# Mutating a helical minibinder against an Eisenbergiella chemotaxis protein

The target is a methyl-accepting chemotaxis protein from Eisenbergiella, possibly just one domain of it. The site is a long, mostly helical surface where hydrophobic side chains lie among polar and charged ones. The 69-residue binder lays two helices along it, joined by an acidic loop.

Target sequence: MDVRDESSLLKEMASGNFNVHSNFESSYVGELKQLLLSMHEINVRMSGTLLQIRQASAEVASGSEQVASGAQSLARGAPEQAVSVEEVSSTISGISVRVEKNARNAKQADVEAQNRRSY

Starting binder: SDEIEELKKAFESFLKSSKKQKKIAKELIEDLDDDDDDDDEEFEEILKENYENSEQIIDEAEKVIKILS

Co-folded model of the target and the binder:
Amino acid sequence: MDVRDESSLLKEMASGNFNVHSNFESSYVGELKQLLLSMHEINVRMSGTLLQIRQASAEVASGSEQVASGAQSLARGAPEQAVSVEEVSSTISGISVRVEKNARNAKQADVEAQNRRSY
Amino acid sequence: SDEIEELKKAFESFLKSSKKQKKIAKELIEDLDDDDDDDDEEFEEILKENYENSEQIIDEAEKVIKILS
Repeated sequence: MDVRDESSLLKEMASGNFNVHSNFESSYVGELKQLLLSMHEINVRMSGTLLQIRQASAEVASGSEQVASGAQSLARGAPEQAVSVEEVSSTISGISVRVEKNARNAKQADVEAQNRRSY
Repeated sequence: SDEIEELKKAFESFLKSSKKQKKIAKELIEDLDDDDDDDDEEFEEILKENYENSEQIIDEAEKVIKILS
């Protein structure tokens, strides 16, 4: 009784429906409902924040491409500047490697969060 | 020159985004410290690497802004 009806209740709760009724006595189901409400709230909060970090990572990657393009234009168009083009280029290369690593980490974090929600 | 100033502004916008990413990563890491669930260790390690890389990115971007100033 509790296995099948419990599964139906869990499915409704996971979909965001917390106004469910059951023929079962509420003590056991009430504790499970509170756990599911707490887990749902944590999942919503984590999903929103992971989306923010993934979006921030995309903004950083896009900005890195714009910076690299701008540095190349500077090297071609304004070689008489007091700026060390070589030092700027070296720094941009280091930044690009780290940005790509962070983009992969942000994607991996999002995948890990999705996999955990499946179970 | 106009090219240097435009590049500096692009780096400043990039720096702002990198600081946002660092802050978000730090907040996620702090939320996980209340839990000793083993499933969170790999996830936390990914976030810590993101935070550390963001710190290095910020340091390097600030160096470029100084050069362009």

Structures and binding effects are all computed, reflecting a structure predictor's judgment of each interface rather than any measurement. Each mutant is built on and compared with the template, the best design so far. All mutations are in the binder.

## S17R/L28E/E60R

S17R/L28E/E60R is predicted to be damaging. In the template, binder L28 rests on target T49 and I53, E60 lies against target T91 and I95, and S17 grazes target E59 and V60. The mutant cannot be placed reliably. Putting a charge on a hydrophobic patch at position 28 may be costly, but either arginine could share the blame.

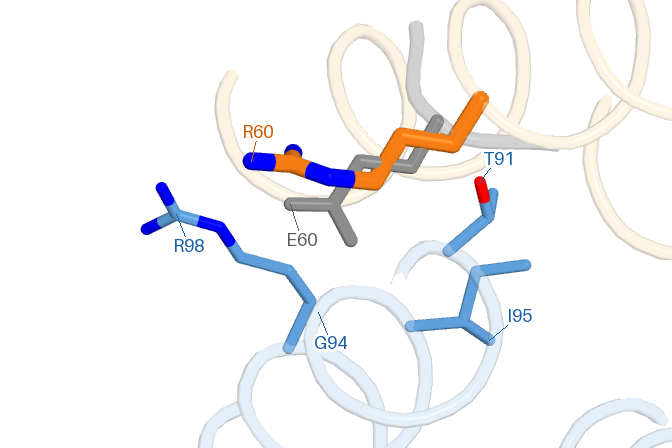
E60R beside target T91, I95 and R98, with the old side chain gray, the new one orange and target residues blue. Throughout, dashed lines are the polar contacts of just the one model drawn; a bond that most other predictions lack is treated as absent in the text.

## N50I/A61G

N50I/A61G is a predicted gain and becomes the template. Binder I50 keeps the asparagine's contact and backbone hydrogen bond with target N102, and also reaches target I53, N105 and A106. Position 61 only brushes target I95 either way, while binder I67 picks up target V88. Added nonpolar contact at position 50 is the likelier explanation, though it is not isolated.

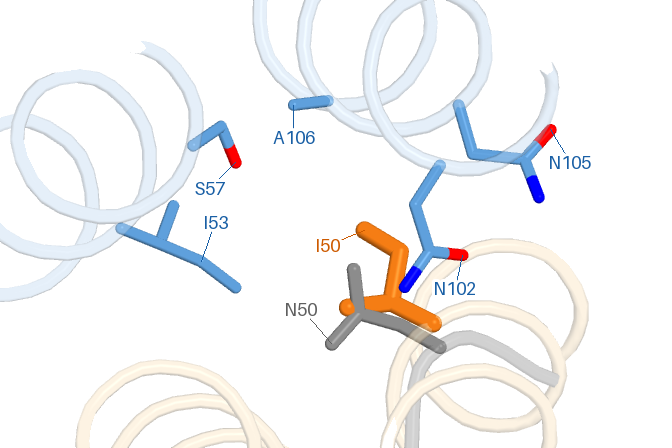
N50I among target I53, N102, N105 and A106.

## A10S/F14Y/D40M

A10S/F14Y/D40M underperforms in silico, and its placement is uncertain. Binder A10 and D40 have only marginal contacts, with target V67 and R116 respectively, whereas F14 nestles among target V60, G63, S64, I95 and V99. That largely nonpolar hollow may have no room or partner for a hydroxyl, although the other mutations could contribute.

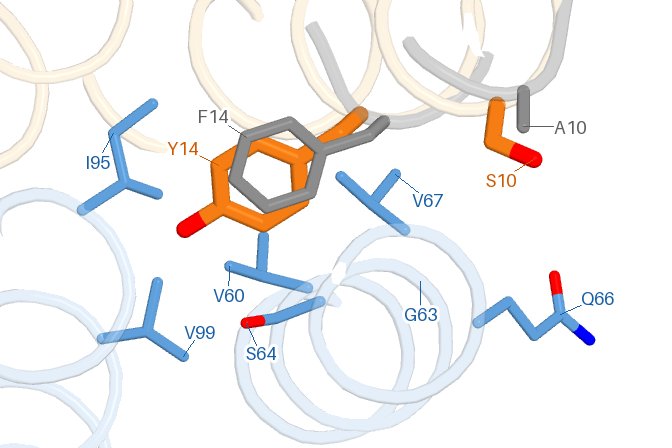
F14Y and A10S, laid onto the template's pose, with target V60, G63, S64, V67, I95 and V99.

## S17Q/Q21F

S17Q/Q21F is predicted to be tolerated, leaving the template unchanged. Binder F21 trades the glutamine's hydrogen bond to target S57 for broad contact with target I53, A56, S57, V60 and N102. Position 17 stays against target E59, which gains a salt bridge from binder K20. However, binder I50 loses target A106 and binder E60 loses target T91, so gains and losses may cancel.

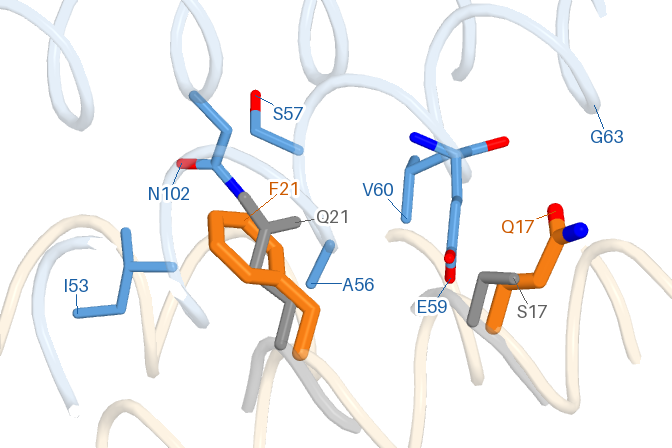
Q21F and S17Q near target I53, A56, S57, E59 and V60.

## D35L/F43Q/I57W

The model finds D35L/F43Q/I57W much less likely to bind and settles on no dependable arrangement. Binder D35 has no consistent partner, but F43 covers target M46, L50, A109, E112 and A113, and I57 meets target R98 and V99. Losing the aromatic ring, crowding the interface with tryptophan, or both could explain the drop.

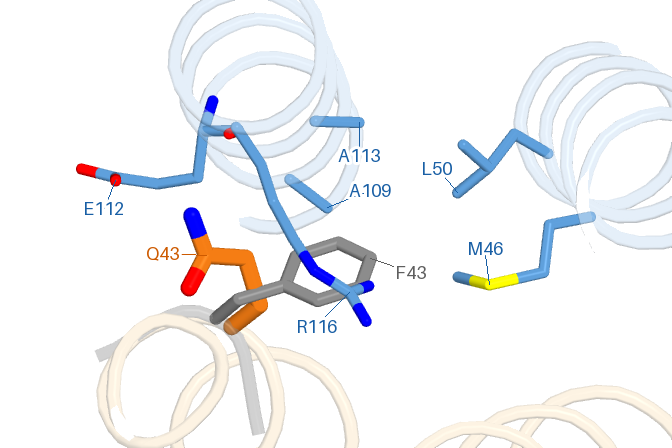
F43Q, laid onto the template's pose, with target M46, L50, A109, E112 and A113.

## K20H/I50T/S54Q

K20H/I50T/S54Q is a predicted loss, with no trustworthy model of the complex. Binder K20 only skims target A56 and E59, while I50 and S54 both engage target N102. Threonine offers less nonpolar surface than isoleucine, and glutamine may be too long to reproduce serine's hydrogen bond. These effects cannot be separated here.

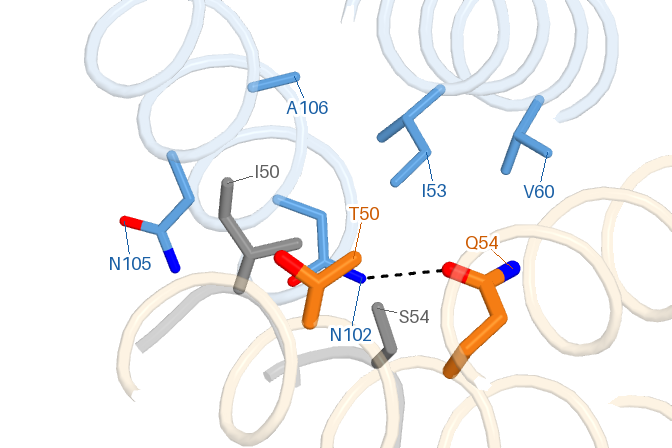
I50T and S54Q around target I53, N102, N105 and A106.

## D35E/I57R

D35E/I57R performs about as well as the template in silico and is not kept. Binder E35 forms a new salt bridge with target R116. Binder R57 stays against target R98 and exchanges target V99 for V60, perhaps because arginine's long hydrocarbon stem can stand in for isoleucine. Nearby, binder Q21 moves its hydrogen bond from target S57 to N102.

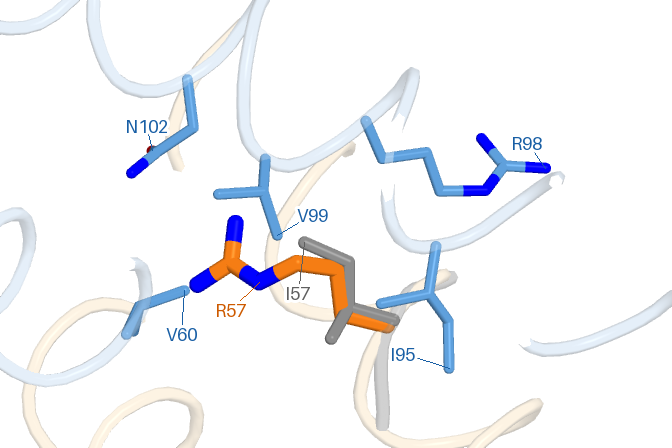
I57R with target V60, R98 and V99.

## K20R/Q21N/I57E

K20R/Q21N/I57E is predicted to be severely damaging, and its contacts cannot be read with confidence. The change at peripheral binder K20 is conservative. Asparagine at 21 may fall short of target S57, and glutamate at 57 brings a charge on a short stem toward target V99. The latter two are plausible causes, neither tested alone.

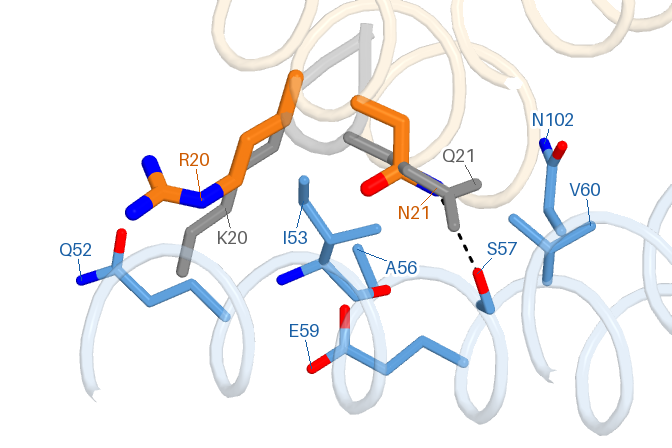
Q21N and K20R beside target A56, S57 and E59.

## Q21L/D35Y/E60D

Q21L/D35Y/E60D is more likely to bind, by the model, and is carried forward whole. Binder L21 gives up the hydrogen bond to target S57 but fits against target I53, A56, S57 and V60. Binder Y35 reaches target I42, where aspartate had no steady partner, and D60 retains target T91 and I95. Extra hydrophobic contact along the first helix probably helps.

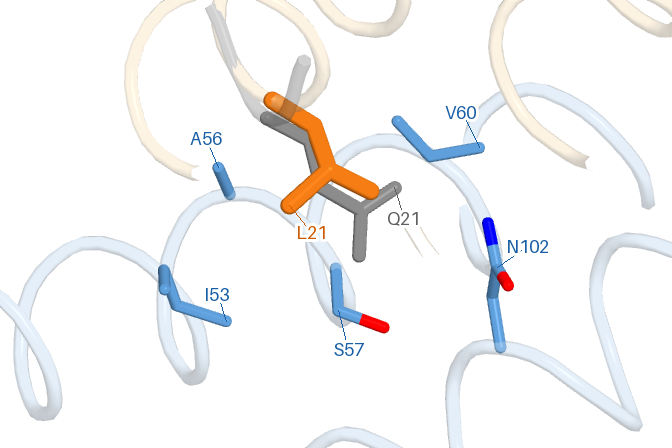
Q21L against target I53, A56, S57 and V60.

## A10E

A10E is predicted to be neutral, so the template stands. Alanine grazes target V67, and glutamate makes only glancing contact with target Q66, V67 and G70. Binder D39 gains a backbone hydrogen bond to target R116 without evident benefit. Position 10 appears exposed enough to accept a charge.

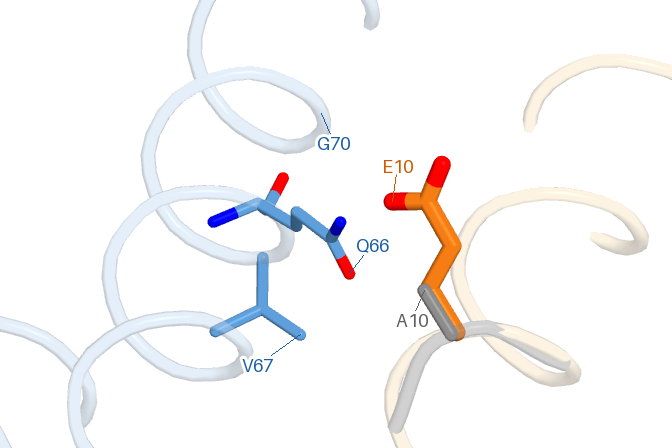
A10E near target Q66, V67 and G70.

## V64A/I67L/L68A

V64A/I67L/L68A is a large predicted loss. Binder positions 64 and 67 both lose their hold on target V88, keeping target T91 and E87 respectively, while position 68 remains marginal. Farther away, binder L21 loses target S57 and binder I50 stops packing against target N102. Thinning this end of the second helix may loosen the whole interface.

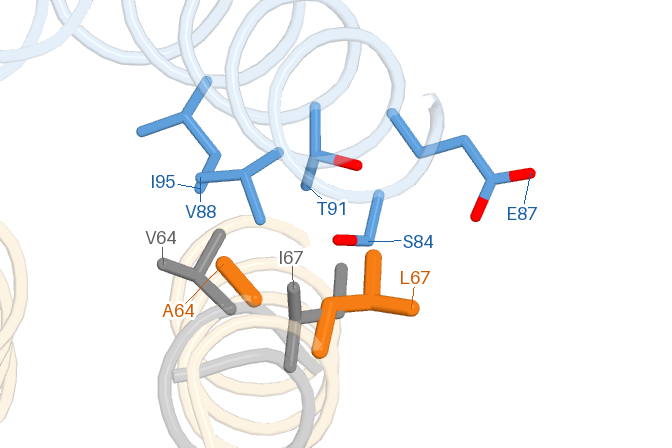
I67L and V64A opposite target E87, V88 and T91.

## L7I/F43A/N53D

L7I/F43A/N53D underperforms badly in silico. Binder A43 loses all of phenylalanine's contacts, with target M46, L50, A109 and A113. Binder I7 shifts from target V67 toward L74, keeping target G70. Binder D53 forms salt bridges with target R98 and K101 but abandons the hydrogen bond to target N102. The missing ring is a strong suspect, and the new charge pairs do not rescue the mutant.

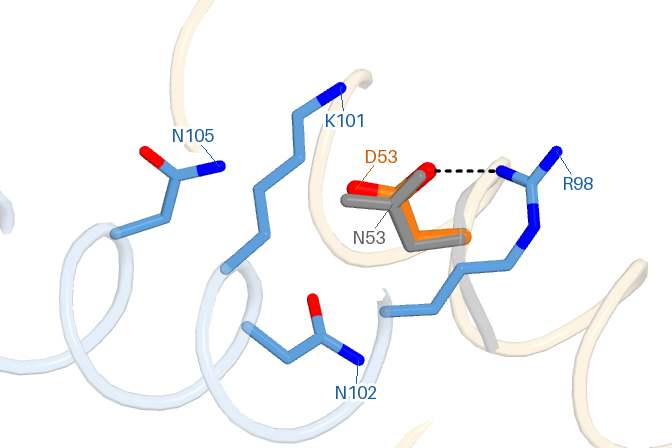
N53D with target R98, K101 and N102.

## I24L

I24L is predicted to be strongly advantageous and becomes the template. Both isomers sit against target Q52 and I53, so the local contacts do not explain the gain. Elsewhere, binder E3 gains target L74 and G77, binder F11 gains target I95, and binder F43 loses target L50. Leucine's shape or greater helix propensity may seat the first helix better.

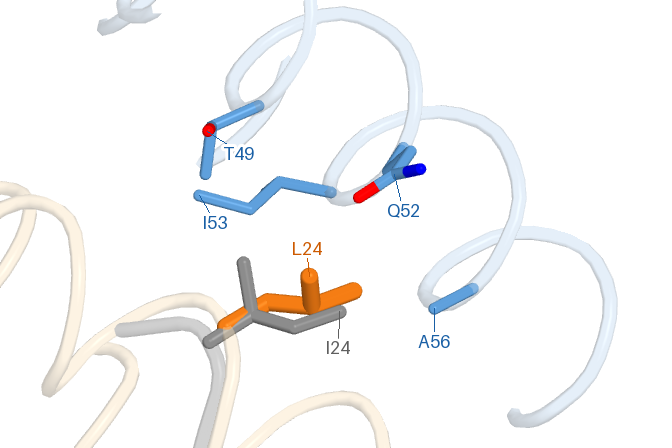
I24L beside target Q52 and I53.

## I4R/D39G/E42K

I4R/D39G/E42K outperforms the template in silico and replaces it. Binder R4 exchanges packing against target L74 and Q81 for a hydrogen bond to the latter, and binder L7 adds target A71. Binder K42 stays against target E112, removing a close pairing of negative charges. Position 39 has no steady partner either way. Relieved repulsion is a reasonable, unisolated explanation.

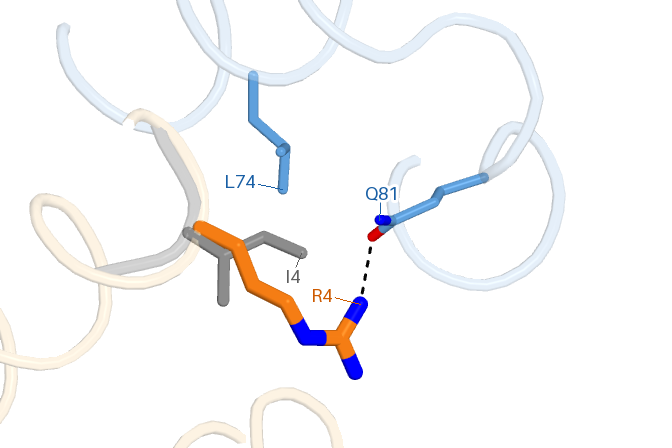
I4R with target L74 and Q81.

## L21Q

The reversion L21Q is predicted to be damaging. Glutamine still touches target A56 and S57 but loses target I53 and V60, without recovering its earlier hydrogen bond. Binder N53 also stops packing against target R98. This single mutation shows that the model prefers leucine here, probably because it bridges those hydrophobic side chains.

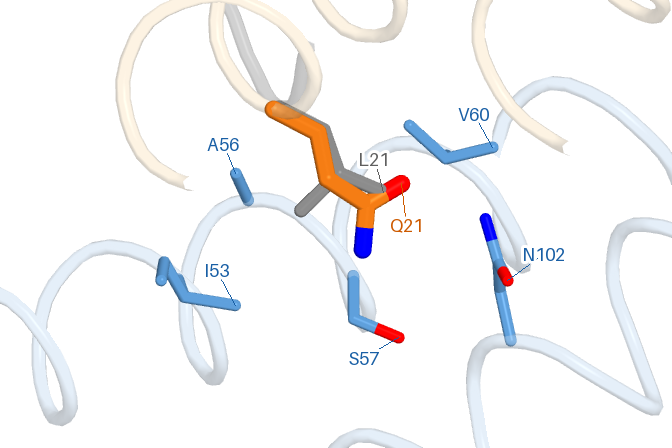
L21Q among target I53, A56, S57 and V60.

## L24I/Y35M/F43V

L24I/Y35M/F43V is less likely to bind, by the model. Binder I24 retains target Q52 and I53, and M35 retains target I42. Binder V43 keeps target E112 and A113 but no longer reaches target L50 or A109, and binder L28 loses target M46. Undoing the favorable I24L and shrinking position 43 may both contribute.

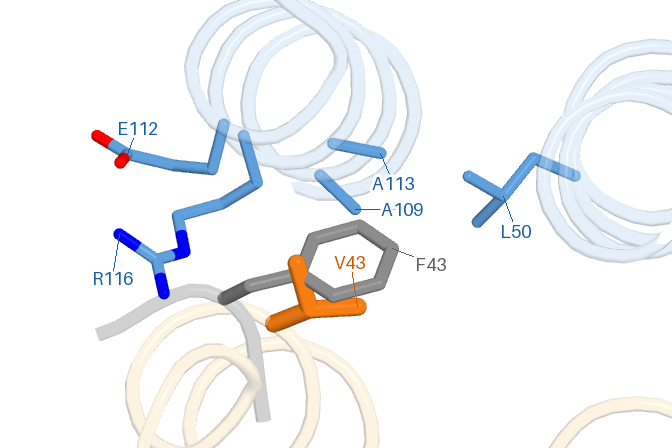
F43V with target L50, A109, E112 and A113.

## The final design and what the target favors

The best design carries I4R/Q21L/I24L/D35Y/D39G/E42K/N50I/E60D/A61G. Its interface is confidently modelled, and it far outperforms the starting binder in silico.

Final binder: SDEREELKKAFESFLKSSKKLKKLAKELIEDLDDYDDDGDEKFEEILKEIYENSEQIIDDGEKVIKILS

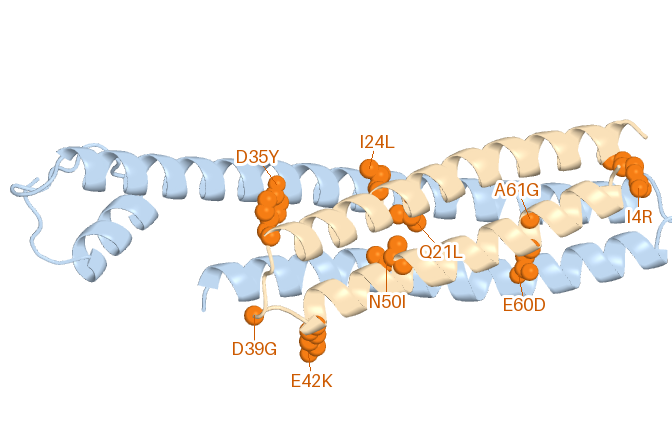
The final complex, with the target pale blue, the binder pale orange and side chains that differ from the start as orange spheres.

The predictions favor a hydrophobic stripe along the binder's first helix. Leucines at 21 and 24, around target I53, have the best support because each was tested alone. Binder L7 and F11 cover target V67, F14 fills the hollow by target V60, I95 and V99, and L28 and Y35 extend the stripe toward target M46 and I42.

On the second helix, the model favors a large nonpolar ring at 43 against target L50 and A109, isoleucine at 50, and branched hydrophobic residues at 64 and 67 over target V88. Small polar side chains at binder 53 and 54 supply hydrogen bonds to target N102, and lysine at 42 suits target E112. These preferences rest on contacts and combined mutations, so they are less certain.

The predictions argue against glutamine at 21 and isoleucine at 24 and, more tentatively, against shrinking 43 or 64, adding polarity at 14, or placing an acid at 28 or 57. Position 10 tolerates glutamate, but mutants that add salt bridges show no predicted gain for them, so close nonpolar fit appears the better priority.